User: The target is a DUF4806 domain-containing protein from Calyptratae, and the binder is a nanobody.

Target sequence: MKSGVICLLQKRLLQRVGGKDVTCFIKMAIKTVISDELAVNLTWRGTSEKPSIQQFSIINLIADLSHLNYKTASVFDINRVCQQHFLHAKNRVNRKLKTVNH

Starting nanobody: QVQLQESGGGLVQPGGSLRLSCAASGRSYSDSPMGWFRQAPGKGREFVASIYYYTGSTDYTDSVKGRFTISRDNAKNTMYLQMNNLKPEDTATYYCARYRPFGDLRDVNSADHWGQGTQVTVSS

This is the structural model for those sequences.
């Protein structure tokens, strides 16, 4: 699958994402392109029930941009933070529903 | 599945040049970071160079800086290593690698796919 034009637009969108460090940038970048509602159905590493987000081409773009713009961070810390983001997606969706019901 | 095939190795005199190619085949692997590692007899695989798909950002081990140039042709799914001013210590089997996202591209454990290798021999 080729997505050269789409990749340019995605690159420009993600270049506006900031962050004080690489982990913050990656979390904000993922949040920008993947809704909490979609994230409920995904995992960071994949399971038999839910696919891994890491198989998406947008993740390779985020990785490229993180390397270009940030100093290295621990791979362990990146994986842990990203895994927690998807693990807690249902809680974030549920908080939205409570706010609407107020 | 990804399959990686190196070519372009050979025997060359010190000061000579070679260009290695790594053709990637299979579905949907064209946008991963890629790189070159090398292995001399009796040693582990050591990082040589890496390149990202979208940014084209490159990295090199110190001993090859200024002599080697990594590039990729994304339309052809092919990565190259231009090797100039070759020295006997560059003698090794050269492997191309594809990486998983997020990782230290200098770390051999960040690669998830490997080619079969191509021999480079630099001798008088």
């Amino acid at each position: 699958m080729k997505s050269g034009v789409i990749c340019l637009l995605q690159k420009r969108l993600l270049q506006r994402v900031g962050g004080k460090d690489v982990t913050c940038f990656i979390k904000m970048a993922i949040k920008t392109v993947i809704s909490d509602e979609l994230a409920v159905n995904l995992t960071w590493r994949g399971t038999s029930e839910k696919p891994s987000i890491q198989q998406f081409s947008i993740i390779n773009l985020i990785a490229d941009l993180s390397h270009l713009n940030y100093k290295t961070a621990s791979v362990f810390d990146i994986n842990r933070v990203c895994q927690q983001h998807f693990l807690h997606a249902k809680n974030r969706v549920n908080r939205k529903l409570k706010t609407v019901n107020h | 599945q990804v399959q990686l095939q190196e070519s372009g190795g050979g025997l060359v005199q010190p000061g000579g040049s070679l260009r290695l190619s790594c053709a990637a085949s299979g579905r949907s692997y064209s946008d991963s970071p890629m790189g070159w590692f090398r292995q001399a007899p009796g040693k582990g695989r050591e990082f040589v160079a890496s390149i990202y798909y979208y940014t084209g950002s490159t990295d090199y081990t110190d001993s090859v800086k200024g002599r080697f140039t990594i590039s990729r042709d994304n339309a052809k799914n092919t990565m190259y290593l231009q090797m100039n001013n070759l020295k006997p210590e560059d003698t090794a089997t050269y492997y191309c690698a594809r990486y998983r996202p997020f990782g230290d591209l200098r770390d051999v454990n960040s690669a998830d796919h490997w080619g079969q290798g191509t021999q480079v021999t630099v001798s008088s």

How does this design sit on the target?

Model: All structures and outcomes here are computed predictions, not laboratory measurements. Numbering is sequential along each chain and follows no antibody scheme.

The nanobody meets a mostly helical surface. In CDR1, its Asp31 hydrogen-bonds to target Ser57 and Asn60. In CDR2, Tyr52, Tyr53, Tyr54 and Thr55 gather around target Asp64. In CDR3, Pro101 rests on target Ile59, while Phe102 lies among target Ile26, Trp44, Ile59, Ile62, Ala63 and Ile78. This design is the first baseline, and a mutant replaces the baseline only by outscoring it.

User: What happens with histidine in place of the binder's Tyr53?

Model: The mutant scores about level with the baseline and is not kept. This position bonds to target Asp64 through its backbone, which histidine also does. Binder Tyr52 gains a hydrogen bond to target His67, with no evident benefit.

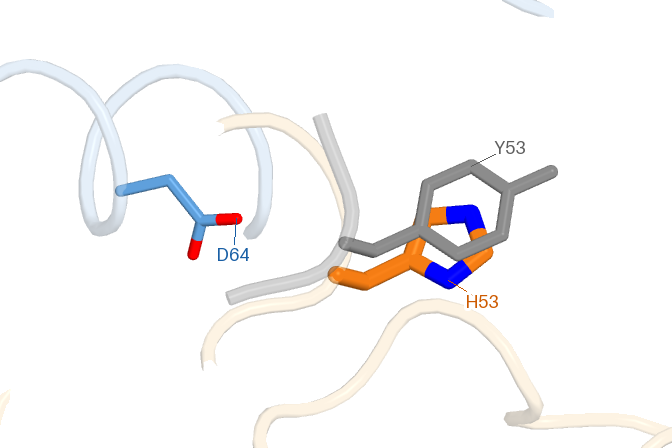
Histidine in place of Tyr53 beside target Asp64, with the old side chain gray, the new one orange and target residues blue. Dashes in these pictures mark polar contacts in a single prediction; the text goes by what most predictions agree on, which may be fewer bonds.

User: And glycine in place of Ser32, in CDR1?

Model: Predicted binding is stronger, and Gly32 enters the baseline. Both residues only graze target Asn60, so the contacts do not explain the gain. Glycine may let the loop adopt a more comfortable backbone shape.

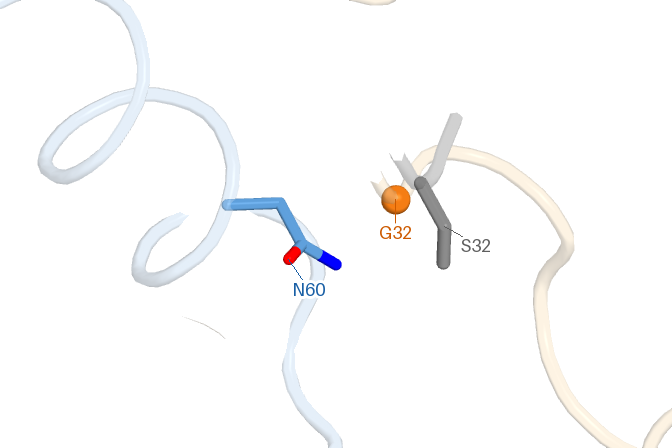
Glycine in place of Ser32, near target Asn60.

User: What about threonine in place of Tyr54, in CDR2?

Model: It scores below the baseline, so tyrosine stays. The ring lies against target Ile6, Asn60, Leu61 and Asp64. With threonine the nanobody sits differently, still bonding to target Asp64 but now meeting Ala63, Val75, Ile78 and Asn79. The large ring may help hold the original placement.

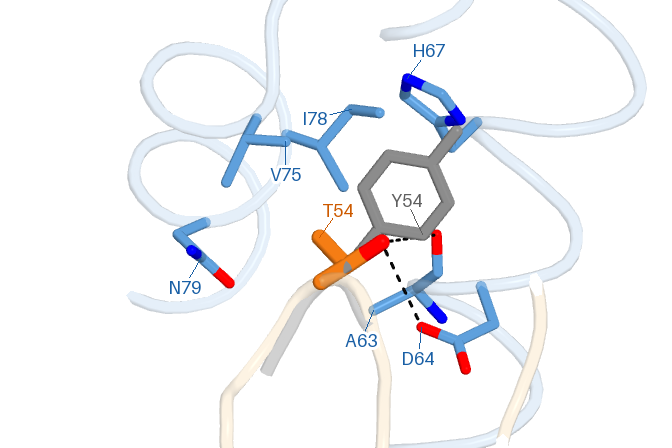
Threonine in place of Tyr54 near target Ala63, Asp64, Val75 and Asn79, with the old binder laid onto the new pose.

User: How does serine in place of the binder's Tyr29 fare?

Model: The predicted effect is neutral, and the baseline stands. This CDR1 tyrosine only brushes target Ser57, and serine is similarly loose near target Gln55, Ser57 and Asn60. There seems to be little to lose here.

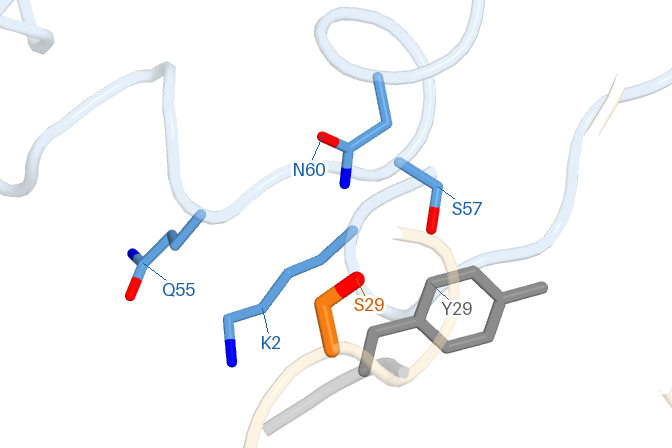
Serine in place of Tyr29, near target Gln55, Ser57 and Asn60.

User: Suppose the binder has arginine in place of Tyr52 and glutamine in place of Gly103?

Model: The pair is predicted to strengthen binding, and both are carried forward. Arg52 keeps tyrosine's contact with target Asp64 and His67, adding a salt bridge to the former and a hydrogen bond to the latter. Gln103 in CDR3 only skims target Val75 and Asn79, while binder Pro101 gains contact with target Asn60. Charge pairing is a plausible cause, but this mutant cannot separate the substitutions.

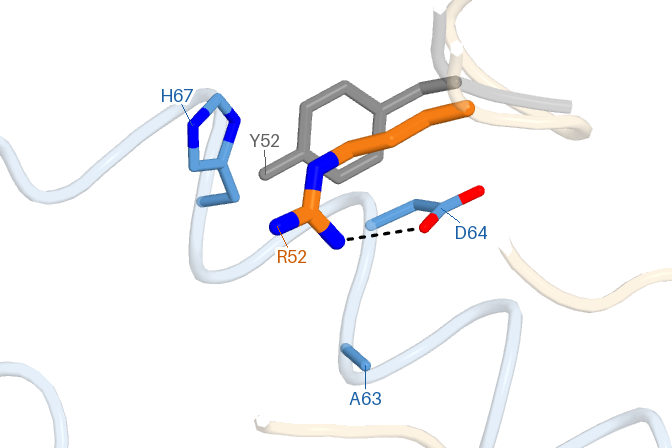
Arginine in place of Tyr52, with target Ala63, Asp64 and His67.

User: What does histidine in place of Pro101 do in CDR3?

Model: It is inferior by the score, so proline remains. Histidine keeps the contacts with target Gln54, Ile59 and Asn60, and adds hydrogen bonds to the Gln54 backbone and to Asn60. However, binder Phe102 loses touch with target Ile26. Proline's rigidity may be worth more than the added bonds.

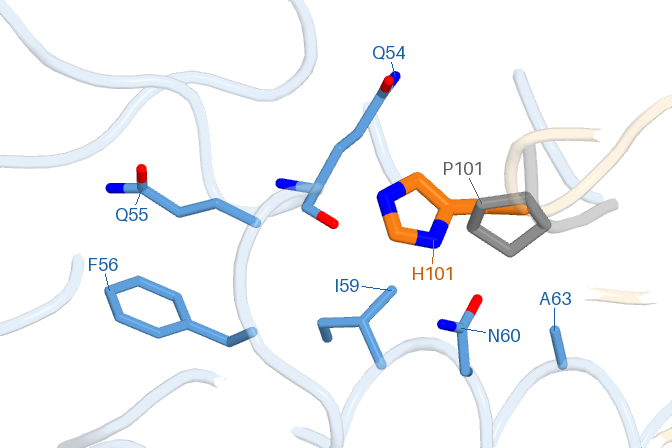
Histidine in place of Pro101, with target Gln54, Ile59 and Asn60.

User: And histidine in place of Pro33, in CDR1?

Model: Predicted binding is essentially unchanged, and the substitution is dropped. Proline hardly reaches target Asn60, whereas histidine hydrogen-bonds to target Asp64. Binder Thr55 and Phe102 gain contacts, but binder Asp31 loses its bond to target Asn60, so gains and losses may cancel.

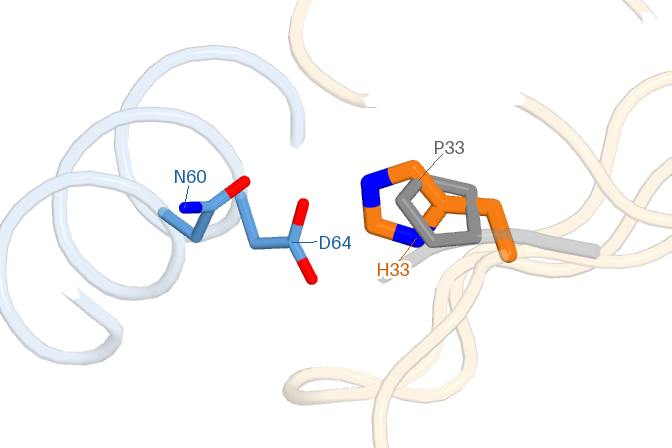
Histidine in place of Pro33, with target Asn60 and Asp64.

User: What about leucine in place of Asp31 together with lysine in place of Arg52?

Model: This mutant scores far below the baseline and is set aside. It cannot be placed reliably on the target, so its contacts are unknown. Leucine cannot make binder Asp31's side-chain bonds to target Ser57 and Asn60, and lysine may bridge target Asp64 and His67 less well than arginine. Either could be responsible.

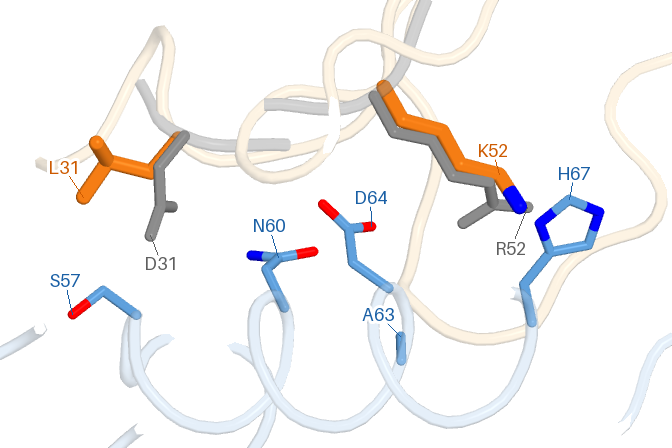
Leucine in place of Asp31 and lysine in place of Arg52, with target Ser57, Asn60, Asp64 and His67.

User: What happens with arginine in place of the binder's own Ser57, in CDR2?

Model: The score hardly moves, so serine stays. Serine sits at the fringe of target His67 and Leu68, while arginine lies against both and bonds to the Leu68 backbone. Fixing a long, flexible side chain may cost as much as those contacts return.

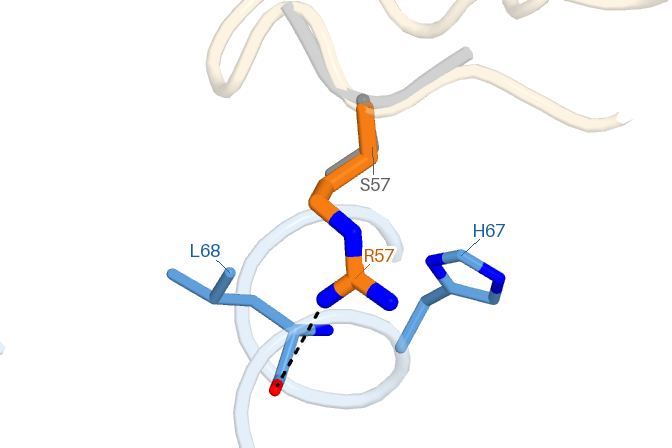
Arginine in place of binder Ser57, with target His67 and Leu68.

User: And glutamine in place of Phe102, in CDR3?

Model: Predicted binding is much stronger, and this mutant becomes the baseline. The pose shifts as the residue gives up target Ile26, Ile62, Ala63 and Ile78 but stays against Trp44. Glutamine hydrogen-bonds to the target's Gln54 backbone and Asn60, and its own backbone bonds to target Asn79.

Elsewhere, the binder's Tyr54 backbone gains a bond to target Lys11, Thr55 reaches target Leu65, and Pro101 trades target Ile59 and Asn60 for Gln55. An amide both donates and accepts hydrogen bonds, which seems to support a better fit across the interface.

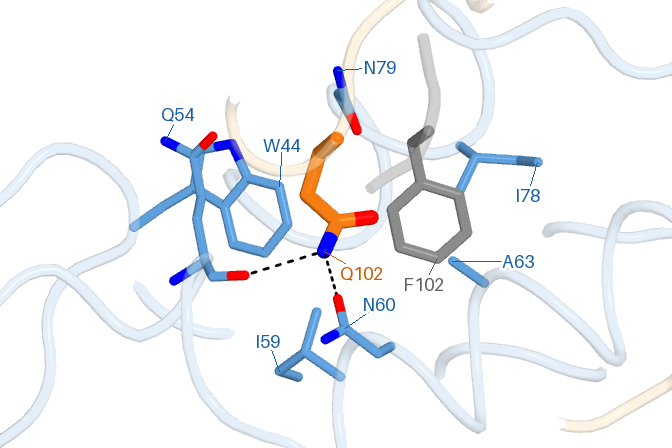
Glutamine in place of Phe102, with target Trp44, Gln54, Asn60 and Asn79.

User: How does leucine in place of the binder's Arg52 compare?

Model: It is predicted to weaken binding, so arginine is retained. Leucine still touches target Asp64 and His67, but the salt bridge and hydrogen bond disappear. As a lone substitution, it suggests that those polar interactions matter beyond filling the space.

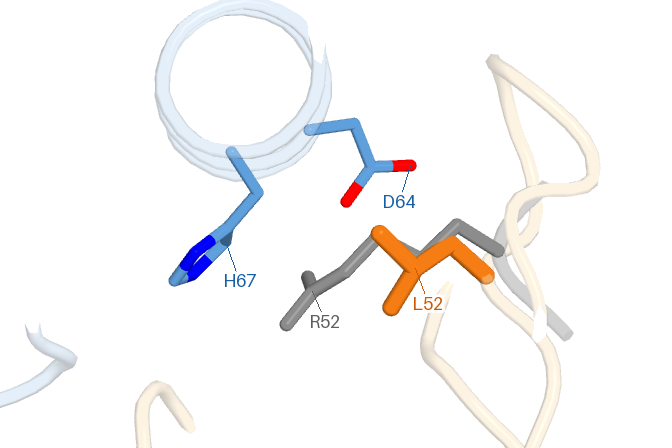
Leucine in place of Arg52, with target Asp64 and His67.

User: What about asparagine in place of Tyr53 and histidine in place of Tyr54?

Model: The predicted effect is strongly negative, and neither is kept. Binder Asn53 loses the backbone bond to target Asp64. His54 keeps contact with target Asn60, Leu61 and Asp64 but loses the backbone bond to target Lys11. The side chains may help position the CDR2 backbone, though their separate effects are unresolved.

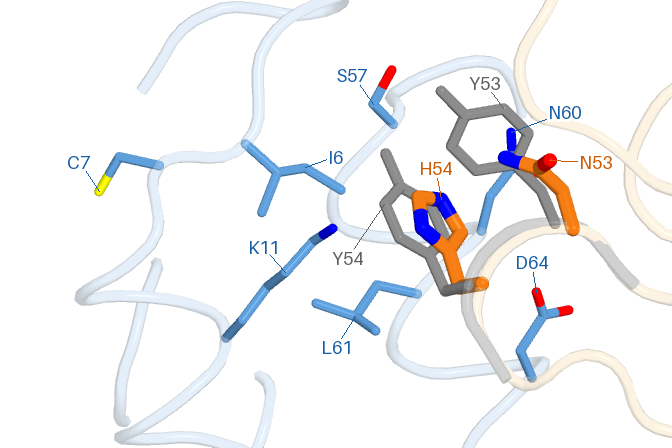
Asparagine in place of Tyr53 and histidine in place of Tyr54, with target Lys11, Asn60, Leu61 and Asp64.

User: What if the binder has tyrosine in place of Arg52 and phenylalanine in place of Gln102?

Model: Restoring these starting residues is far inferior by the score, and the baseline holds. Tyr52 lacks arginine's polar bonds to target Asp64 and His67. Phe102 returns to the hydrophobic patch without glutamine's hydrogen bonds, the pose shifts, and CDR2 loses target Lys11 and Leu65. This agrees with the earlier results at both positions.

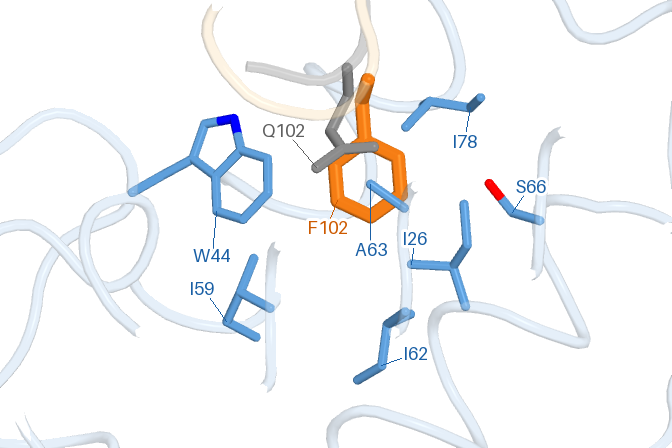
Phenylalanine in place of Gln102 near target Ile26, Trp44, Ile62 and Ile78, with the old binder laid onto the new pose.

User: And arginine in place of Gln102?

Model: Predicted binding is weaker, so glutamine stays. Arginine still meets target Trp44 and retains the hydrogen bonds to target Gln54, Asn60 and Asn79, leaving the drop unexplained by contacts. Its charge or extra length may suit the site less well.

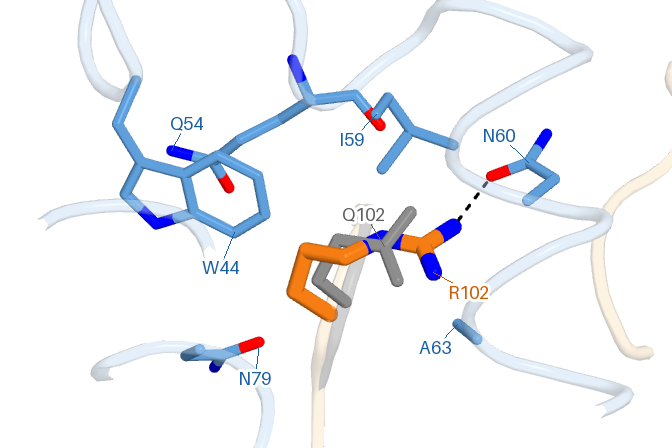
Arginine in place of Gln102, with target Trp44, Gln54, Asn60 and Asn79.

User: What does glutamine in place of the binder's Ser57 do?

Model: It roughly ties with the baseline and is not adopted. Serine only brushes target Leu68, whereas glutamine rests against target His67 and Leu68 and bonds to their backbones. As with arginine here, extra contact brings no predicted gain.

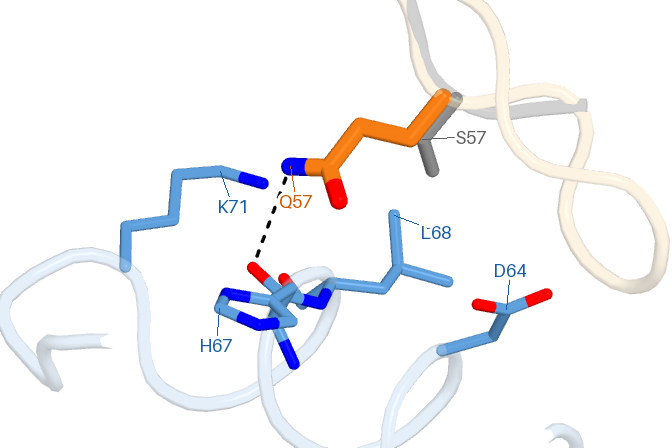
Glutamine in place of binder Ser57, with target His67 and Leu68.

User: How about arginine in place of Asp31, in CDR1?

Model: The predicted effect is negative, and aspartate remains. Aspartate fits against target Ser57 and Asn60 and hydrogen-bonds to both, while arginine manages only a backbone bond to Asn60. A short hydrogen-bond acceptor appears to suit these polar residues better than a long, positive donor.

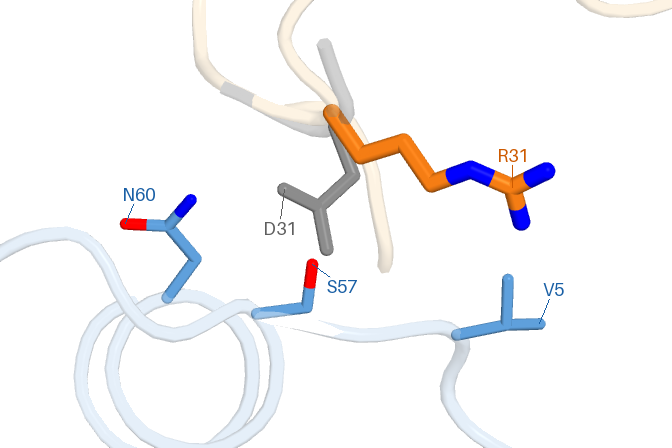
Arginine in place of Asp31, with target Val5, Ser57 and Asn60.

User: What happens with asparagine in place of Tyr54 and leucine in place of Gln102?

Model: The mutant scores far below the baseline and is discarded. Binder Asn54 adds a bond to target Asp64 but loses target Lys11 and Asn60, and binder Tyr53 loses its backbone bond to Asp64. Leu102 lies against target Trp44, Ile59 and Asn79, but its side chain cannot hydrogen-bond to target Gln54 or Asn60. Both loops lose interactions, so neither substitution can be singled out.

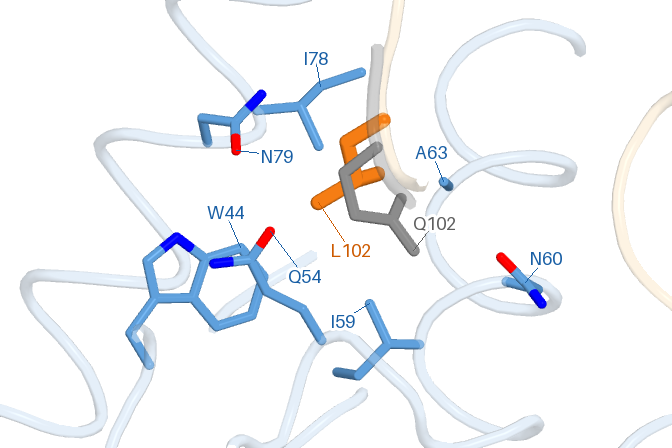
Leucine in place of Gln102, with target Trp44, Gln54, Ile59, Asn60 and Asn79.

User: And tryptophan in place of Tyr54 with leucine in place of Pro101?

Model: Together they are predicted to weaken binding greatly, so neither is kept. Trp54 preserves tyrosine's contacts and adds target Cys7. Leu101 loses target Gln55, while binder Gln102 lets go of target Gln54 and leans on target Asn79. Losing proline may disturb CDR3, though the bulkier tryptophan could also contribute.

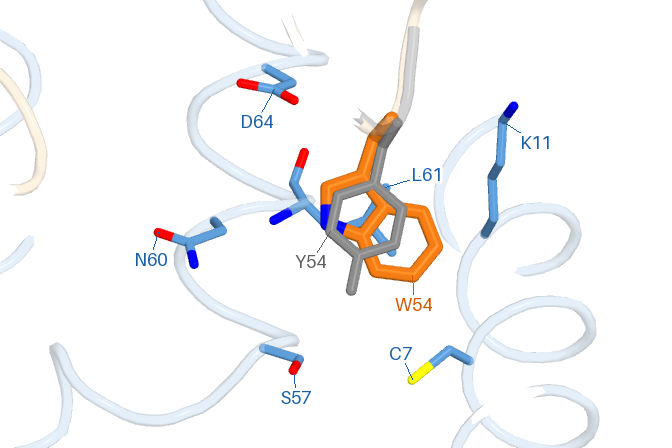
Tryptophan in place of Tyr54, with target Cys7, Lys11, Asn60, Leu61 and Asp64.

User: Which design is best overall?

Model: The best has glycine in place of Ser32, arginine in place of Tyr52, glutamine in place of Phe102 and glutamine in place of Gly103. It scores far above the starting design, and its interface is predicted with confidence.

Final nanobody: QVQLQESGGGLVQPGGSLRLSCAASGRSYSDGPMGWFRQAPGKGREFVASIRYYTGSTDYTDSVKGRFTISRDNAKNTMYLQMNNLKPEDTATYYCARYRPQQDLRDVNSADHWGQGTQVTVSS

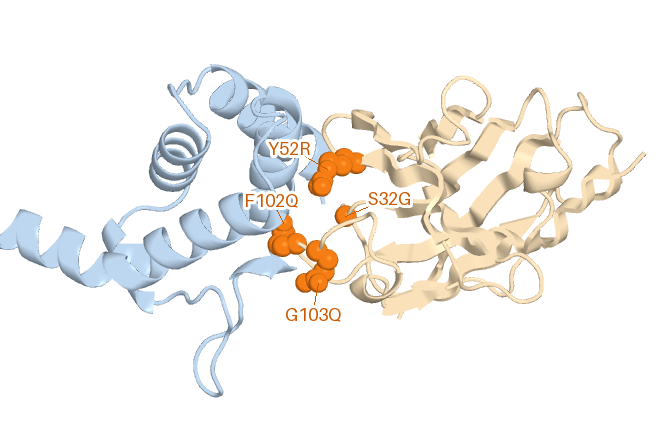
The whole final complex, with the target pale blue, the binder pale orange and the side chains that differ from the start as orange spheres.

User: What does this target want from a binder?

Model: The predictions favor well-placed polar partners around target Asn60 and Asp64. On the binder, that means a short acceptor, aspartate, at 31 for target Ser57 and Asn60, and arginine at 52 for target Asp64 and His67. They favor tyrosine at 54, lying along target Asn60 and Leu61 while the CDR2 backbone bonds to target Lys11 and Asp64. At binder position 102, glutamine's neutral amide is preferred to phenylalanine or arginine. Glycine at 32 and proline at 101 are also favored, possibly for loop shape, while Gln103's own contribution is unknown.

The predictions argue against arginine at binder position 31, leucine at 52, a small residue such as threonine at 54, and replacing Pro101. The substitutions tried at binder positions 29, 33 and 57 make little difference, even where they add hydrogen bonds, so extra contact alone is a poor guide to predicted binding.